Edits to an antibody Fv designed against ferrous iron transport protein A

The target is ferrous iron transport protein A from Calditrichota: METRKRLTELLPGDQAIISKIEFADGETVRLRDLGLNEGIPVRVVRYAPLGDPIEIKFRGFYLSMRKAIARHVLVAESEKAADEVTAL

The starting binder is an antibody Fv: VH: QVQLQESGPGLVQPSQSLSITCTVSGFPLKDFFFHWVRQSPGKGLEWLGVIAQYDITLYNAAFISRLSISKDNSKSQVFFKMNSLQTNDTAIYFCVRDQEGLIVLAYWGQGTLVTVSA VL: DVLMTQTPLSLPVSLGDQASISCRSSQTLVKRNGNNGLEWYLQKPGQSPKLLIYKASNRQSGVPDRFSGSGSGTDFTLKISRVEAADLGVYYCFQTNQSPWTFGGGTKLEIK

A model of the two together, with the target as the first chain:
Amino acid sequence: METRKRLTELLPGDQAIISKIEFADGETVRLRDLGLNEGIPVRVVRYAPLGDPIEIKFRGFYLSMRKAIARHVLVAESEKAADEVTAL
Amino acid sequence: QVQLQESGPGLVQPSQSLSITCTVSGFPLKDFFFHWVRQSPGKGLEWLGVIAQYDITLYNAAFISRLSISKDNSKSQVFFKMNSLQTNDTAIYFCVRDQEGLIVLAYWGQGTLVTVSA
Amino acid sequence: DVLMTQTPLSLPVSLGDQASISCRSSQTLVKRNGNNGLEWYLQKPGQSPKLLIYKASNRQSGVPDRFSGSGSGTDFTLKISRVEAADLGVYYCFQTNQSPWTFGGGTKLEIK
């Protein structure tokens, strides 16, 4: 329950709920514009052959991002299927 | 002042790959999201995907297996690649800049017609 | 997929008339933040679509105030209070609430 992980610590097939999105001083990434918010379930689909980028499924989209960005997304483990909570 | 211009092959044979380059001017590429949208007589307007900051990309799930969107900030270019084209992929393909702070299709290129025919 | 149904398919008008175009969605477009993920676009002949309205009722900069959007949930309306020749073309609604984001089939505004 209480263990937070970075998105990059999940393996293909793992599911989680976004708990927090953090970035270093002064940097802003418009992830909320894409609907990537706290409370949204995600599933790791795969890592590219060289281990980067990570591909996730959320809200019915497939999203690809580099691990350097994904490490700022904190998640909590979830047993829910991503499809059960794809509503916006 | 804000300009987007798509450049594509025009004619493509079935099963081939499609590559389109969107050249932008009037603004720094890295600060904005770029969508790809197509328009065909059979399916009308379809949203295909978006590339955001740090090359974060979102894809319409129907196209994920064959679509790749990328960009080169130094060249002010956004790239669209789609594999395994069929005749129902015939459409006008648009490069579209998002409006800051919103997910809206604010600035459209003129579009490039891609015809898929044997 | 969210189905976006526009009516009428064709709307003949005289210049100076009021026009009203309907867009209905198969699922609610109310986002978690309370905004409606609904936009309106005009495509004039031979041109690319142009954004008119976002969040169901907000006019894009440069769009005349004779255009107004209304509605919430699944029922949305675009009104043009006094149609001008520059308003002729095909109007599309577009939803950004659920994946994939989808367009309506269009409504052609044309002269009687």

The site has a helical part, where target E27, R30 and D33 lie beside the nonpolar L31 and L34, and a strand running from F61 to M65, preceded by a loop at R59 and G60. In the starting model, heavy-chain CDR-H2 pairs with the backbone of this strand, CDR-H3 meets the helix, and light-chain CDR-L3 covers target G60 and F61. Numbering is sequential along each chain and follows no antibody convention. All structures and binding outcomes are predictions from a modelled interface, not measurements. Each variant is compared with its parent, the best design so far.

The first variant carries light-chain S99->Y in CDR-L3. The serine hydrogen-bonds to the backbone of target G60 and rests against G60 and F61. In predicted binding, the edit is a step backward from the parent. Tyrosine keeps the packing but not the hydrogen bond, while heavy-chain W47 and L58 lose nonpolar contacts, suggesting that the ring crowds this corner.

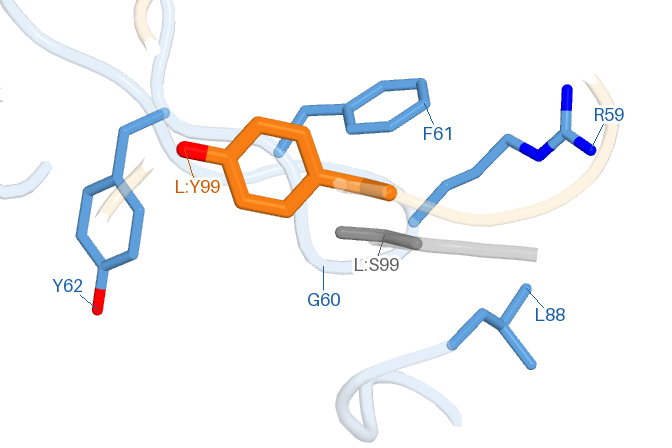
Light-chain S99->Y beside target G60 and F61, with the old side chain gray, the new one orange and target residues blue. Only one of the repeated predictions is pictured each time, with dashes for its possible hydrogen bonds; some don't hold up in repeat predictions, and the text doesn't count them.

Heavy-chain I56->F alters a CDR-H2 residue lying against target L63 and M65. For this edit, predicted binding is much lower. No reliable bound arrangement emerges, possibly because the space that fits isoleucine cannot take a rigid ring.

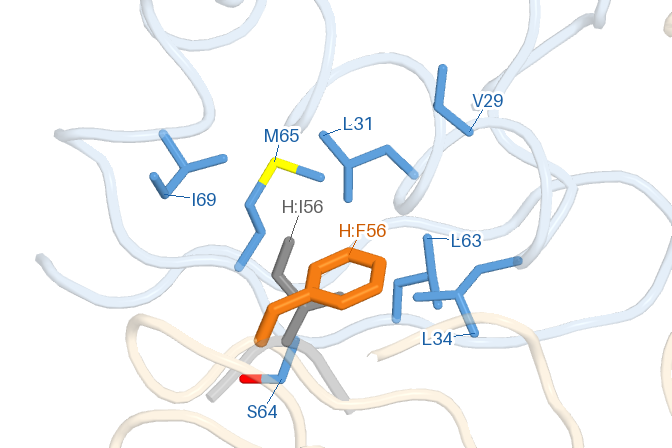
Heavy-chain I56->F among target L31, L63, M65 and I69.

Heavy-chain D98->N in CDR-H3 comes with light-chain W101->Y in CDR-L3. The aspartate forms a salt bridge with target R30, and the tryptophan contacts target F61. In summary, the pair is a large predicted setback. The model cannot place the binder with confidence, and the missing charge, the smaller ring or both could be responsible.

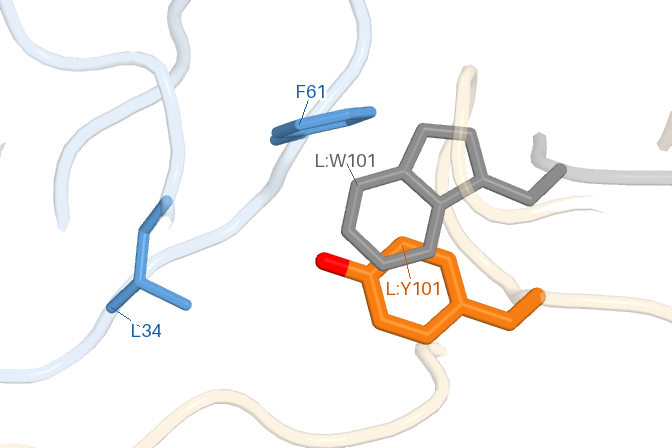
Light-chain W101->Y beside target L34 and F61.

The binder is next changed by heavy-chain D98->Y alone, replacing the partner of target R30. What follows is a severe impairment of predicted binding. The pose is again uncertain, plausibly because a bulky, neutral side chain cannot balance the arginine's charge.

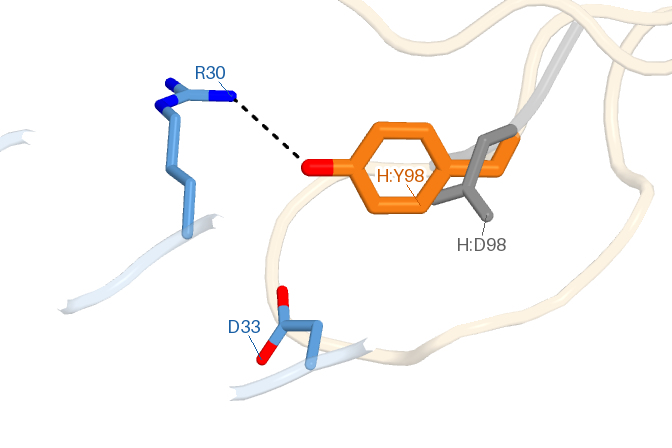
Heavy-chain D98->Y beside target R30 and D33.

Light-chain T96->L alters a CDR-L3 residue that only grazes target L88. The verdict is improved predicted binding, and this variant becomes the parent. Leucine is just as peripheral, but heavy-chain Q53 and Y54 gain contact with target L31. The effect may be indirect, since the leucine's own contacts do not explain it.

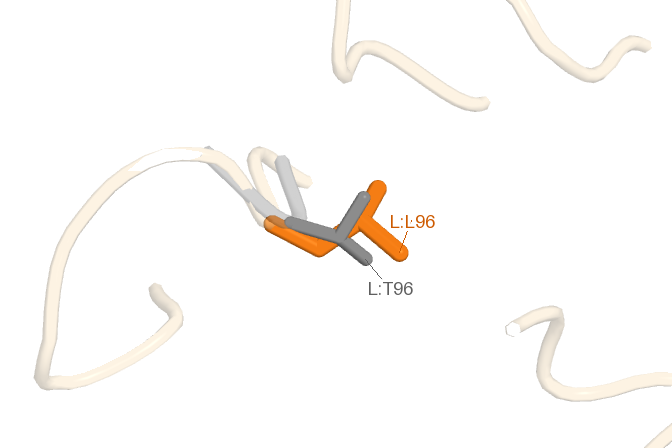
Light-chain T96->L, with no target residue near enough to be drawn.

Heavy-chain D98->R reverses the charge of the aspartate paired with target R30. The variant is predicted to underperform the parent by a wide margin. It yields no dependable pose. Repulsion between the arginines may contribute, but what all three replacements of D98 share is the loss of the acid.

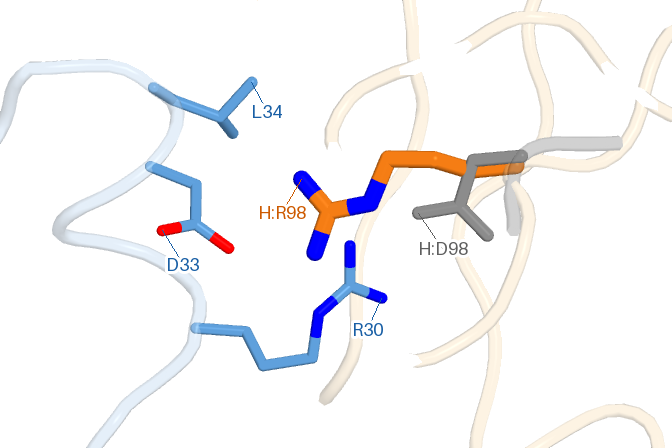
Heavy-chain D98->R laid onto the parent's pose, near target R30, D33 and L34.

Heavy-chain Q53->E in CDR-H2 is combined with light-chain Q98->G in CDR-L3. The heavy-chain glutamine contacts target R30 and L31 and hydrogen-bonds to their backbone, while the light-chain one bonds to target T86. In predicted binding, the pair is an improvement over the parent, and both edits are kept. The glutamate lies against target V29 and R30, the glycine only brushes F61, and the glutamines' hydrogen bonds are gone. Extra negative charge near R30 may help, although no new salt bridge appears and neither edit is tested alone.

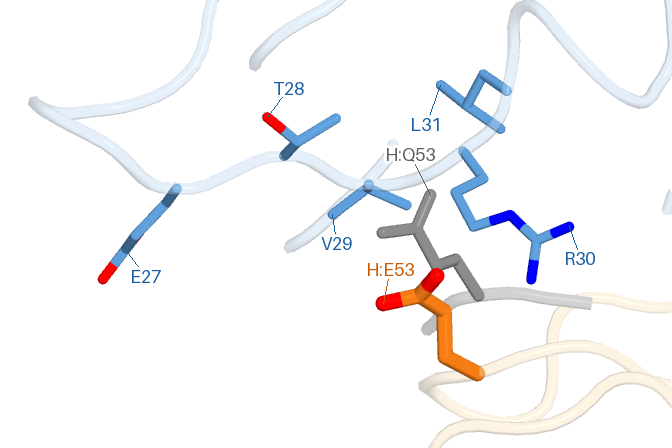
Heavy-chain Q53->E beside target V29, R30 and L31.

Heavy-chain E53->D shortens the acid resting on target V29 and R30, while heavy-chain G101->L enlarges a CDR-H3 residue that scarcely reaches R30. For this pair, predicted binding is lower. Aspartate forms a salt bridge with target R30 but also approaches the like charge of E27, and leucine presses against R30. That repulsion, or the loss of a flexible glycine, may outweigh the added contacts.

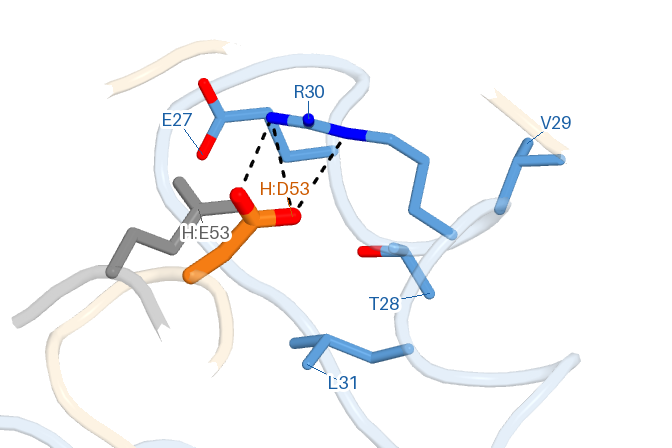
Heavy-chain E53->D beside target E27, V29 and R30.

Heavy-chain T57->I changes a CDR-H2 residue whose backbone hydrogen-bonds to that of target S64. The prediction amounts to a neutral change, and the parent stays as it is. The bond persists, as expected of an interaction that does not use the side chain.

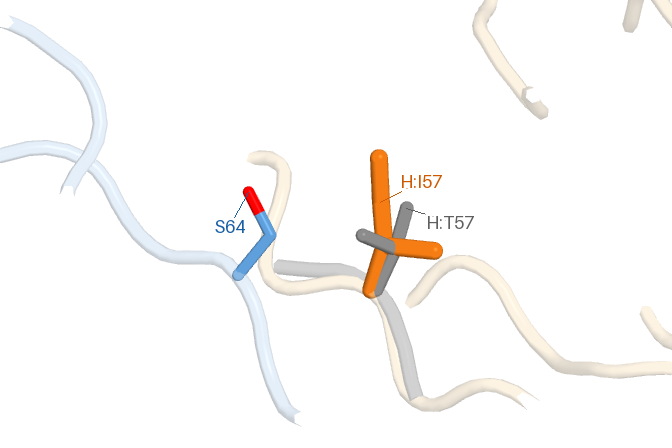
Heavy-chain T57->I beside target S64.

Heavy-chain L58->I reshapes a CDR-H2 side chain nestled among target L34, F58, F61 and L63. What follows is impaired predicted binding. Isoleucine keeps the other partners but loses F58, and contacts shift elsewhere. Branching nearer the backbone probably fits this hydrophobic patch less well.

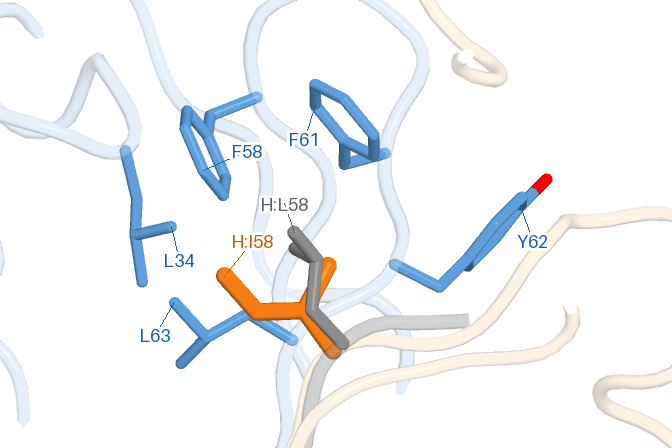
Heavy-chain L58->I among target L34, F58, F61 and L63.

Heavy-chain Y54->W in CDR-H2 accompanies heavy-chain I103->L in CDR-H3. The tyrosine touches target V29 and I69, and the isoleucine touches target D33. The verdict is steady predicted binding, and neither edit is kept. Tryptophan retains I69 and adds a backbone hydrogen bond to target R66, while leucine draws away from D33. The effects may cancel, or both may be small.

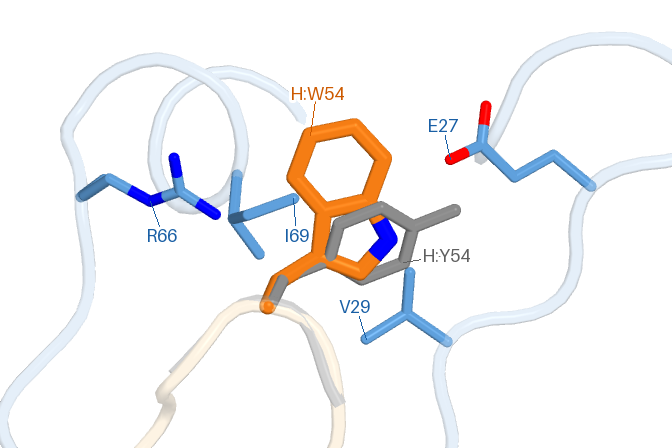
Heavy-chain Y54->W near target V29, R66 and I69.

Heavy-chain D31->Q removes a CDR-H1 charge that is only marginally in contact with target R30. The variant is predicted to perform like the parent and is set aside. Glutamine stays equally marginal, suggesting that an acid at this edge contributes little.

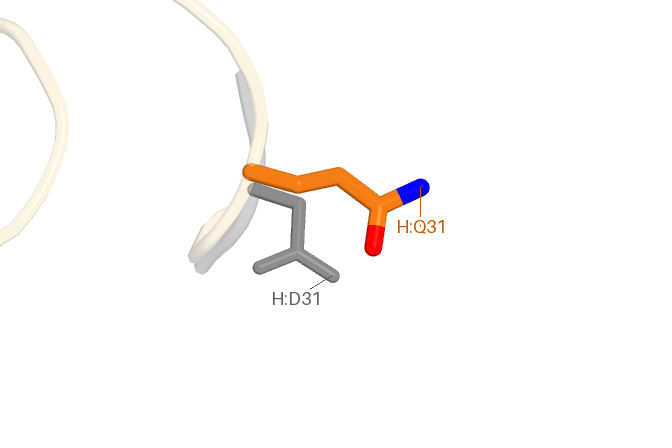
Heavy-chain D31->Q, with no target residue close enough to appear.

Heavy-chain E53->Y and G101->N replace the acid lying on target V29 and R30 and the glycine at the fringe of R30. In predicted binding, this is a step backward from the parent. Tyrosine contacts target E27 and hydrogen-bonds to R30, while asparagine hardly engages the target. As in the earlier pair at these positions, the cost could come from losing the glutamate, the glycine or both.

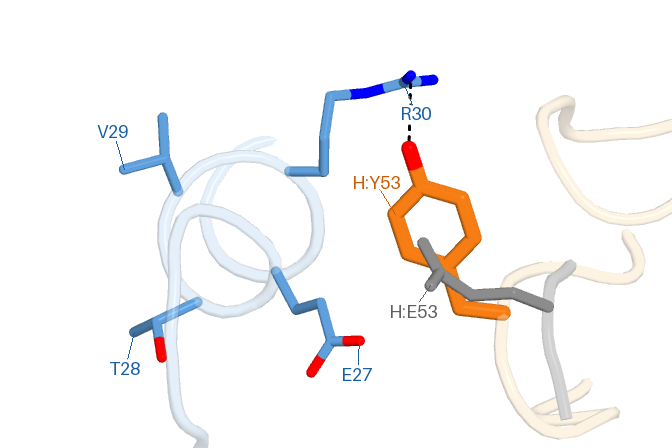
Heavy-chain E53->Y beside target E27, V29 and R30.

Heavy-chain F33->A removes a CDR-H1 ring that covers target R30, D33 and L34. For this edit, predicted binding is higher, and the variant becomes the parent. Alanine makes almost no contact, but heavy-chain A52 now meets target R30 and heavy-chain E53 forms a salt bridge with it. The ring may have been obstructing a better arrangement around the arginine.

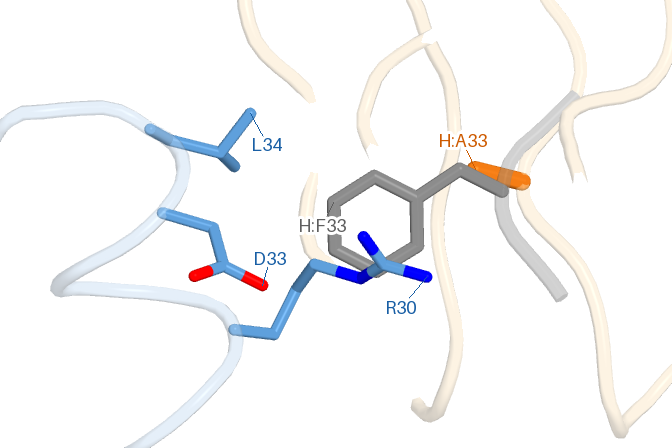
Heavy-chain F33->A beside target R30, D33 and L34.

Heavy-chain Y54->H is paired with light-chain S99->D. The tyrosine now touches target E27 and I69, and the serine still bonds to target G60 and lies against F61. The verdict is worsened predicted binding. Histidine keeps the same partners, while aspartate trades the hydrogen bond for a salt bridge with target R59. The cost of partly burying a charge or of shrinking the ring may exceed that gain, but the contacts do not settle it.

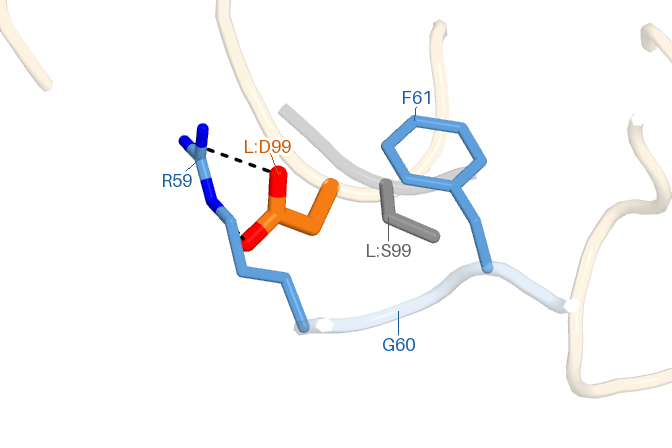
Light-chain S99->D beside target R59, G60 and F61.

Heavy-chain T57->I returns together with light-chain S99->G, changing the backbone partner of target S64 and the serine bonded to target G60. What follows is enhanced predicted binding, and both edits are kept. Isoleucine preserves the backbone pairing. Glycine barely reaches the target, but heavy-chain framework A61 gains a backbone hydrogen bond with target G60 and settles against G60 and F61. Because T57->I alone is neutral in an earlier parent, glycine is the likelier contributor, perhaps by making room for the target loop. The A61 bond also appears in the aspartate variant, so it cannot be the whole explanation.

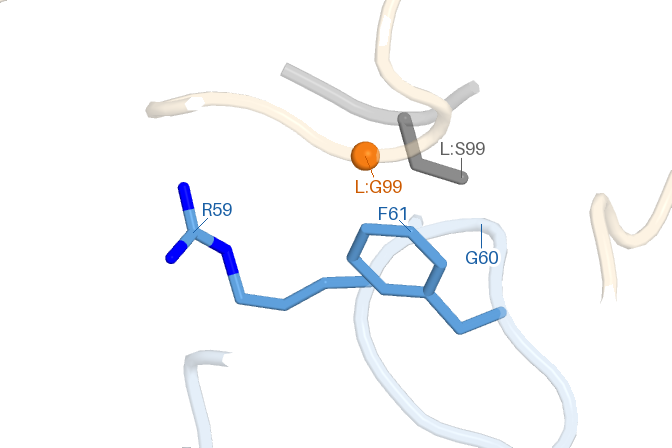
Light-chain S99->G beside target R59, G60 and F61.

This variant is the best overall, with a confidently modelled interface and far better predicted binding than the start. It carries heavy-chain F33->A, Q53->E and T57->I and light-chain T96->L, Q98->G and S99->G.

Its sequence is: VH: QVQLQESGPGLVQPSQSLSITCTVSGFPLKDFAFHWVRQSPGKGLEWLGVIAEYDIILYNAAFISRLSISKDNSKSQVFFKMNSLQTNDTAIYFCVRDQEGLIVLAYWGQGTLVTVSA VL: DVLMTQTPLSLPVSLGDQASISCRSSQTLVKRNGNNGLEWYLQKPGQSPKLLIYKASNRQSGVPDRFSGSGSGTDFTLKISRVEAADLGVYYCFQLNGGPWTFGGGTKLEIK

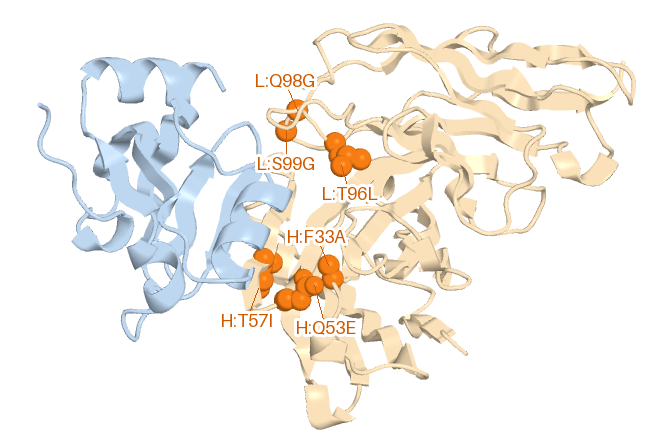
The whole final complex, with the target pale blue, the binder pale orange and side chains that differ from the start as orange spheres.

Against this target, the predictions favor a binder that meets R30 with acids, pairs with the exposed strand and covers the hydrophobic patch between them. Around target R30, they favor aspartate at heavy-chain 98 most clearly, a small residue at heavy-chain 33 and, on the evidence of paired edits only, glutamate at heavy-chain 53 with glycine at heavy-chain 101. Heavy-chain 57, 59 and 61 bond to target S64, Y62 and G60 through the backbone, and position 57 accepts threonine or isoleucine. The patch of target L34, F58, F61 and L63 is best served by leucine at heavy-chain 58, with heavy-chain W47 and light-chain W101 against F61. In the light chain, the favored design has leucine at 96 and glycines at 98 and 99. The predictions argue against removing the acid at heavy-chain 98, moving the branch at heavy-chain 58, and placing an aromatic ring at heavy-chain 56 or light-chain 99. They also caution against judging an edit by its own contacts, since a variant with a new salt bridge can fare worse and one with a trimmed side chain better.